Minibinder variants against an NFACT RNA-binding domain-containing protein

The target was an NFACT RNA-binding domain-containing protein from Microbotryomycetes.

Target sequence: MVLFYTSTALGDDKPVTIYAGKDKFENEELLRYYAERDVWVHVDKLSSPHIYVRLPEGIAWDAMPEKLMIDAGQLVKAGSIQGNKQAVTILFTPASNLKKDGSYATGAVSFHNDRLVKRFRIEERVNAIVTRLGKTKVERQIDHEAEKVERERQEHRKKRDAANKIKNEKLLLARQRKAEAEARDYSRMHAQSDAHDWEQDEWDASRPEGDFDPNEDFM

Starting binder sequence: GGDDDDEDYRLYIEHQVIIRLGKEFIKGGDDDDGDNPEFKKAFKEFLKKSKDPDFKLSEVRKEMKKLLEKLSKKQQKKFKKKFEEYKKEEEQ

Here is the predicted structure of the unmutated complex.
Amino acid sequence: MVLFYTSTALGDDKPVTIYAGKDKFENEELLRYYAERDVWVHVDKLSSPHIYVRLPEGIAWDAMPEKLMIDAGQLVKAGSIQGNKQAVTILFTPASNLKKDGSYATGAVSFHNDRLVKRFRIEERVNAIVTRLGKTKVERQIDHEAEKVERERQEHRKKRDAANKIKNEKLLLARQRKAEAEARDYSRMHAQSDAHDWEQDEWDASRPEGDFDPNEDFM
Amino acid sequence: GGDDDDEDYRLYIEHQVIIRLGKEFIKGGDDDDGDNPEFKKAFKEFLKKSKDPDFKLSEVRKEMKKLLEKLSKKQQKKFKKKFEEYKKEEEQ
């Protein structure tokens, strides 16, 4: 079972999924099946839930809006037996930065790159936040392999659609350039025809025939 | 999430700052008075209220006033000055 929460920290029109494993077994599954954009959130130096924030596209993990960081931090603190009772430091890191060593024992948090960890302090639980998030909680049984396959299909589709959009924009631009070139050729033919009519009506003897004159062939 | 979310965020920051300052005032023994048992008692009750599931962020400023009433005027001025400093620090 996976616990899903919804944060409206980015606005009601931009819901952010936050999720956690219900038990130790599910926590180990999520360490293998997190999505690429997921940010892992945990209480430093204490036992706590493993919470993942599924970031929307366009938000870097180290530039999460503070309201979203506060929602995730309050949630993980409230789920920690000891962390709920004291001031804590909250760790944020891309889920991909976690080294799977099979243990998060006291003092044994492992990362591929220690510089990719953001920390912030929470002094006290805020019930308004914890209760608001708790009201959004949904428990679901997840087929992690099936979800992974579907996410990979969606990402592939997005990349293909983006490539096709670029291709279509290039084709449209090429058609515009061709149409502009044809329009210039048409204007030159009509301008030359108009120059003949203009020459008939307003021929200026001071202007050499060389501007437009069959005699350019004689010269 | 418009104006209500911004007000909740401000009250959240204020709440965290009050807790930080209250801990400093109890722990440091204050430069002026050293010991203020009335403030210490009031701050512990504030912390207990903060942990109550029914505590609302809308009550933060009212509770701050109650805490300040247990401080001397000199201590209140120091508390308020640090409160504004720490709020700025937390908003960055």

All structures and binding effects described here were computed, and confirming them would take experiments.

The first design carried I19R in helix 1 of the binder. The starting sequence, which served as the baseline, could not be placed reliably on the target, so the partners of I19 were unknown. Exchanging this hydrophobic side chain for a positive one was predicted to impair binding, and the placement stayed uncertain.

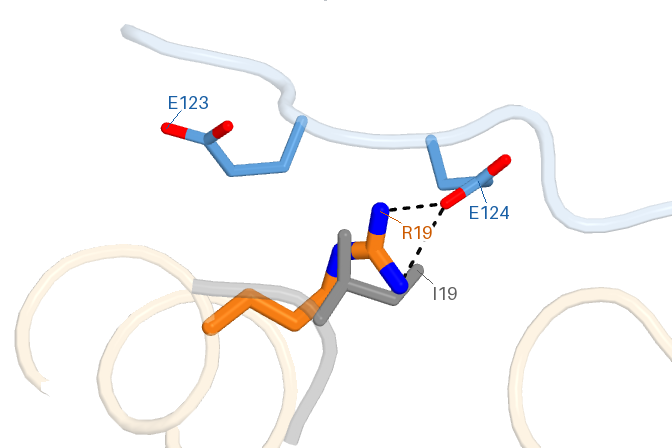
I19R near target E123 and E124, with the old side chain gray, the new one orange and target residues blue. Only one of the repeated predictions is pictured each time, with dashes for its possible hydrogen bonds; the text goes by what most predictions agree on, which may be fewer bonds.

D5E+I19K+L57M altered two positions in helix 1 and one in helix 3, all without known partners. The result was a poorer predicted binder with no dependable pose. It again put a positive charge at position 19, but the three effects could not be separated.

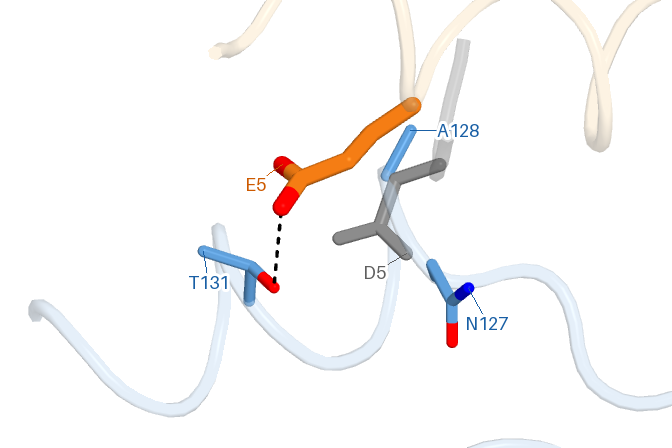
D5E near target N127, A128 and T131, with the old binder overlaid on the new pose.

Y12L replaced an aromatic residue of helix 1, its contacts also unknown, with a smaller aliphatic one. Predicted binding was impaired. The ring or its hydroxyl may have mattered, though no reliable structure showed how.

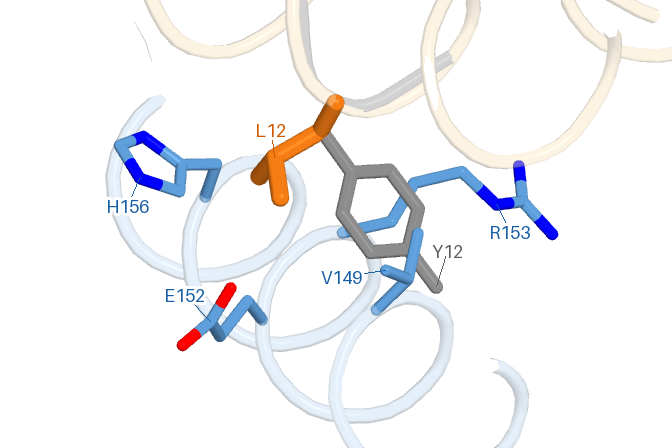
Y12L near target V149, E152, R153 and H156, with the old binder overlaid on the new pose.

Y9F+I19R+L47F combined the earlier arginine with phenylalanines in helices 1 and 2. This was a poorer predicted binder, still without a settled position. Since I19R had been unfavorable alone, the result said little about either phenylalanine.

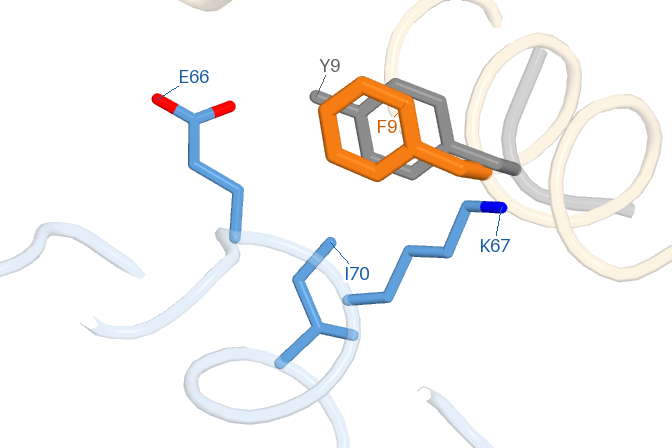
Y9F beside target E66, K67 and I70.

H15K exchanged an imidazole ring in helix 1 for a flexible, positive side chain. The mutation was predicted to impair binding, and the complex was too uncertain to suggest why.

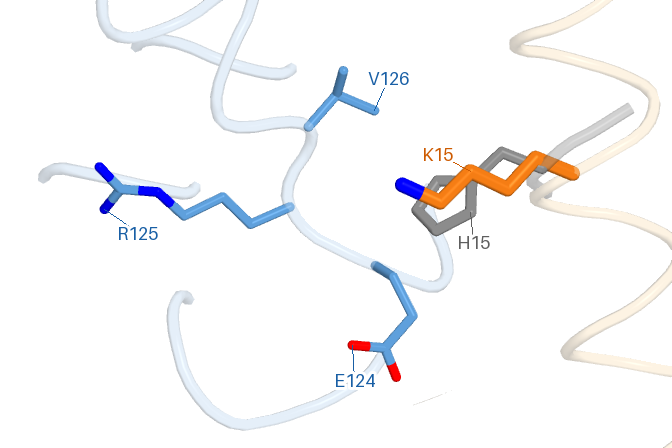
H15K beside target E124, R125 and V126.

D52Q removed a negative charge from a binder loop. Predicted binding was essentially unchanged, and neither residue could be assigned contacts.

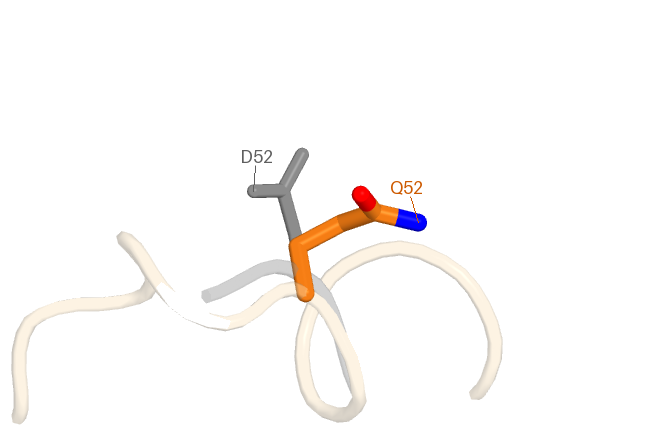
D52Q, with the old binder overlaid on the new pose and no target residue close enough to draw.

S50H enlarged a helix 2 residue that had no known partner. Predicted binding stayed about level. H50 packed against target E124 and hydrogen-bonded to it and to the backbone of R125, while its own backbone bonded to target N127. These plausible contacts brought no clear advantage, and the starting sequence remained the baseline.

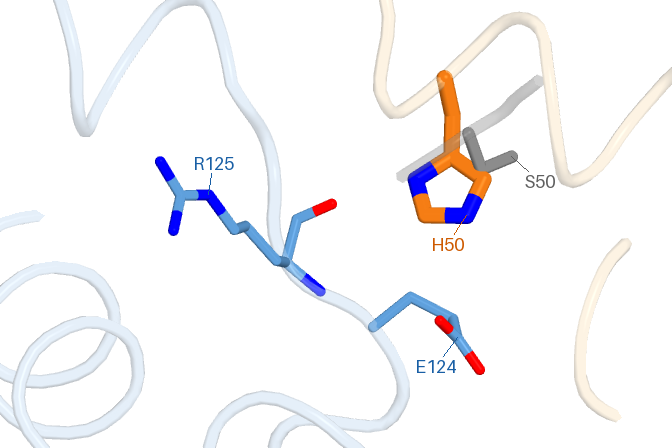
S50H beside target E124 and R125.

Q16K put a positive charge in place of a neutral amide in helix 1. It gave a poorer predicted binder, with no trustworthy pose to explain the loss.

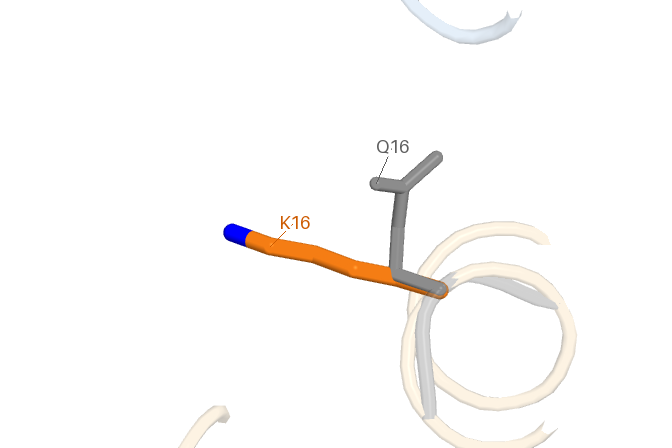
Q16K, with the old binder overlaid on the new pose and no target residue close enough to draw.

Y9F, now made alone, removed only the hydroxyl from a tyrosine whose contacts were undefined. It was predicted to improve binding greatly and became the baseline. The binder took a definite pose, with F9 against E66 and I70 of a target helix. In this arrangement, a nonpolar ring probably fitted beside I70 without the cost of burying a hydroxyl.

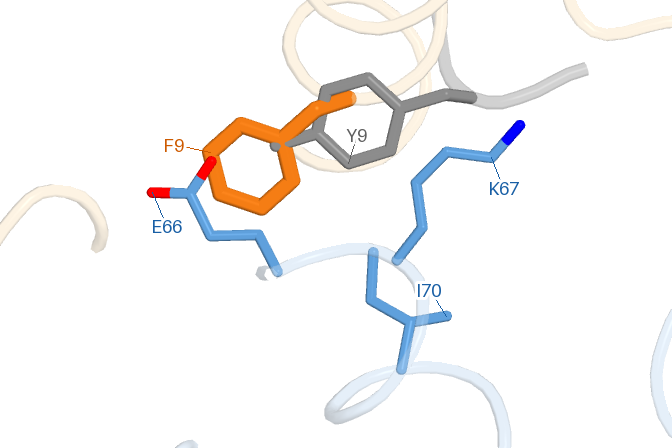
Y9F beside target E66, K67 and I70.

D5A truncated a helix 1 aspartate that lay against target K67 and formed a salt bridge with it. The design was a far poorer predicted binder and lost its defined pose. The charge pair had probably helped hold the start of the helix in place.

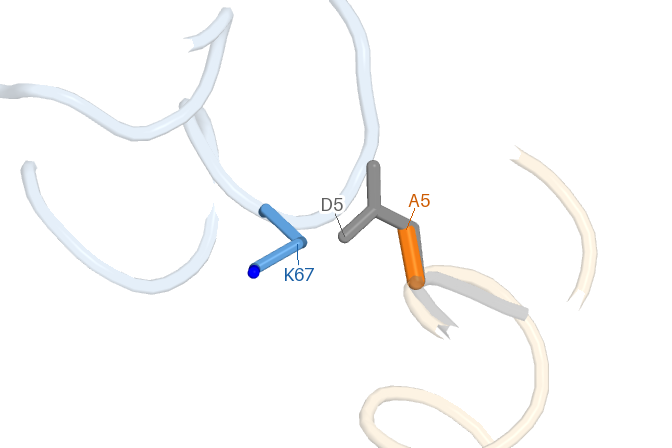
D5A near target K67, with the variant overlaid on the earlier design's pose.

L47M changed a helix 2 leucine that made no consistent contact with the target. Predicted binding improved, and the mutation joined Y9F in the baseline. M47 rested against target E124, suggesting that its longer, unbranched side chain reached a surface that leucine could not.

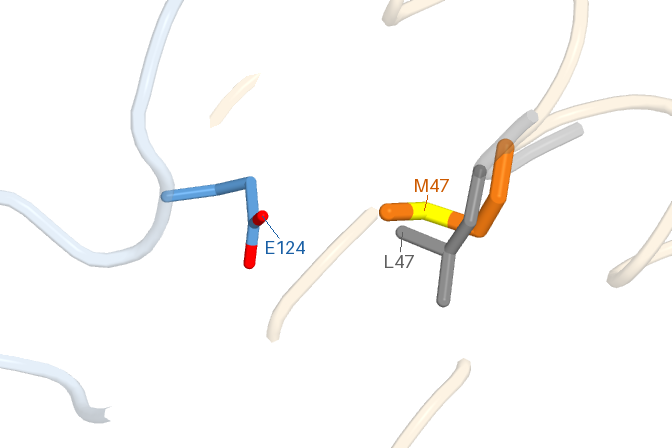
L47M beside target E124.

E90Y replaced a loop glutamate near the binder's C terminus that packed and formed a salt bridge with target R121. This was predicted to impair binding. Y90 lay against target R121 and E123 and hydrogen-bonded to both, but these neutral contacts apparently did not repay the lost charge pair.

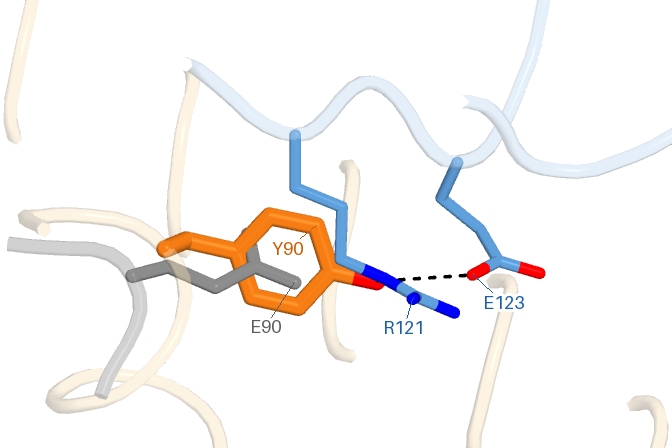
E90Y beside target R121 and E123.

F9R+M47A+E90P altered the ring touching target E66, I70 and F120, the methionine on target E124, and the glutamate paired with target R121. The combination was a poorer predicted binder. In a shifted pose, R9 contacted target E66 and K67 and formed a salt bridge with E66, while A47 only grazed E124 and P90 had no lasting partner. Binder Y12 gained packing, but the salt bridges from binder D8 and K23 to target K67 and E123, respectively, disappeared. Lost nonpolar contact and charge pairing may have outweighed the gains, although no single mutation could be blamed.

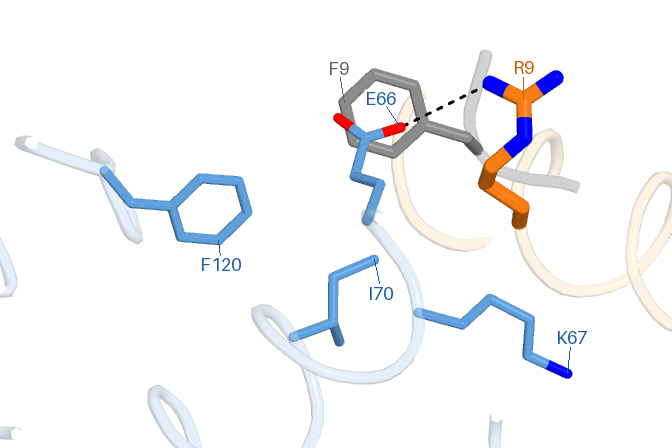
F9R beside target E66, K67, I70 and F120.

D8L+F9Y+E90Y changed the helix 1 aspartate paired with target K67, the ring on target E66, I70 and F120, and the partner of target R121. This was a better predicted binder and became the baseline, retaining M47. The binder shifted so that Y9 nestled among target A9, K67, I70 and D71 and hydrogen-bonded to D71 and R132. L8 brushed target A128, I129 and R132, and Y90 covered target E66 and F120. Binder D5 switched its salt bridge to target R132, despite approaching the like charge of target D12, and binder D6 took over target K67.

Both tyrosines had been unfavorable in earlier settings. The new pose plausibly accommodated them by giving the Y9 hydroxyl partners and letting Y90 occupy surface vacated by F9, but the gain belonged to the three mutations together.

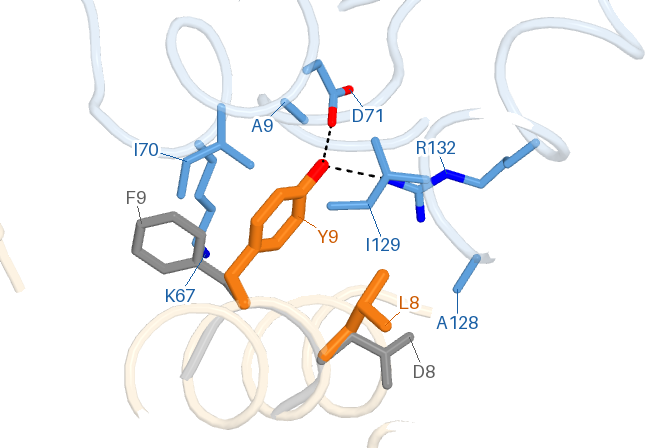
F9Y and D8L among target A9, K67, I70, D71, A128, I129 and R132, with the old binder overlaid on the new pose.

L8N substituted a polar residue of similar size for the leucine that lightly touched target A128, I129 and R132. It was predicted to impair binding severely. N8 held no stable contact, and the pose moved, separating binder D5 from target R132 and binder Y9 from target A9. Leucine may have supported the baseline's orientation, though its slight contacts hardly explained so large a loss.

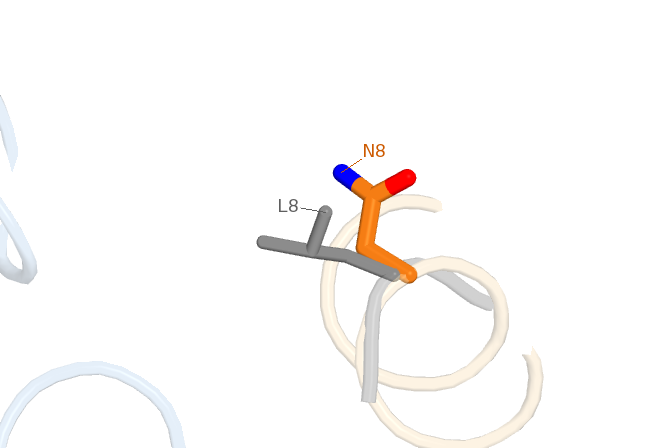
L8N, with the old binder overlaid on the new pose and no target residue close enough to draw.

P53S replaced a loop proline that just reached target N127. The design was neither a better nor a poorer predicted binder and was not kept. The S53 backbone hydrogen-bonded to N127, perhaps merely replacing a bond to water.

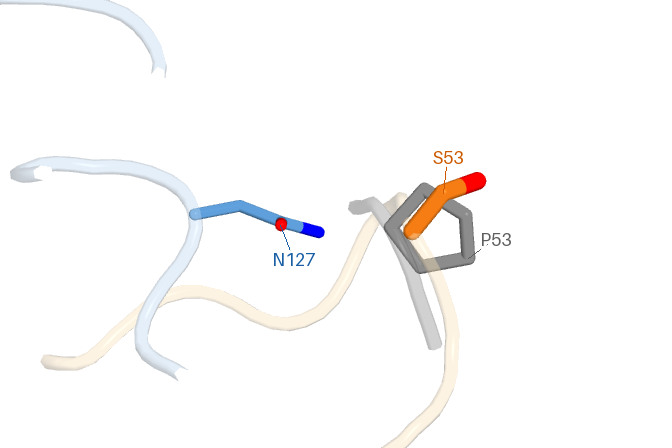
P53S beside target N127.

K23R changed a helix 1 lysine that formed a salt bridge with target E123. Predicted binding hardly moved, and the baseline stood. R23 paired with target E123 and E124 and bonded to the E123 backbone, while binder M47 and K51 gained packing against E124. Either positive side chain seemed sufficient for this acidic loop.

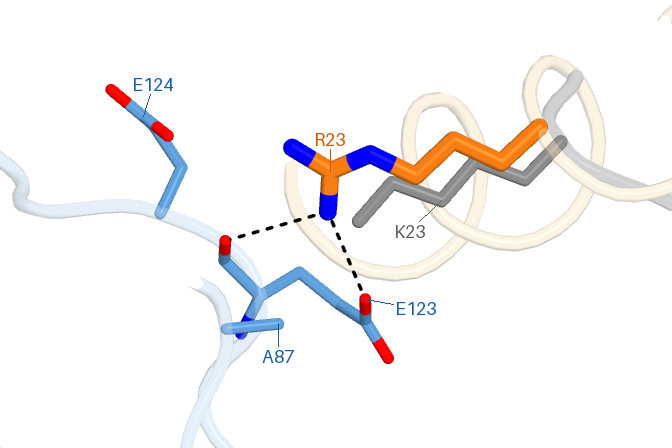
K23R beside target A87, E123 and E124.

The best design overall came from D8L+F9Y+E90Y. With position 9 back at tyrosine, it differed from the start by D8L+L47M+E90Y, and it was a far better predicted binder with a confidently modelled interface.

Final binder sequence: GGDDDDELYRLYIEHQVIIRLGKEFIKGGDDDDGDNPEFKKAFKEFMKKSKDPDFKLSEVRKEMKKLLEKLSKKQQKKFKKKFEEYKKEYEQ

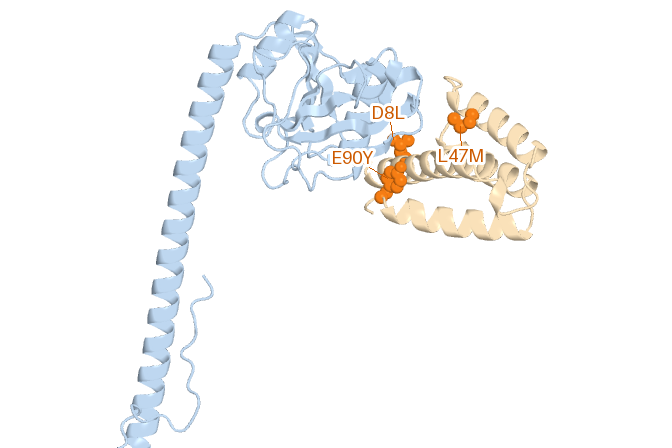
The final complex, with the target pale blue, the binder pale orange and side chains that differ from the start as orange spheres.

The predictions favored a binder whose helix 1 presented aromatic rings around target I70. Binder Y9 also hydrogen-bonded to target D71 and R132, while binder Y12 bonded to target Q74 and packed against V126 and I129. Tyrosines at positions 9 and 90 were favored together with a nonpolar L8, whereas with D8 the single comparisons preferred F9 and E90. Methionine was preferred to leucine at position 47, although it kept no steady contact in the final pose.

Around this core, the favored design matched charges: acidic binder D5 and D6 faced target R132 and K67, and basic binder K23 and K51 faced target E123 and E124. Binder H15, Q16, I19 and R20 lined that same acidic loop, and binder L57 touched target V126. Extra positive charge at binder positions 15, 16 or 19 was disfavored in the starting background, perhaps because these sites needed packing or hydrogen bonds to the target backbone. The predictions also argued against removing the charge at position 5, losing the ring at position 12, or making position 8 polar once both tyrosines were in place.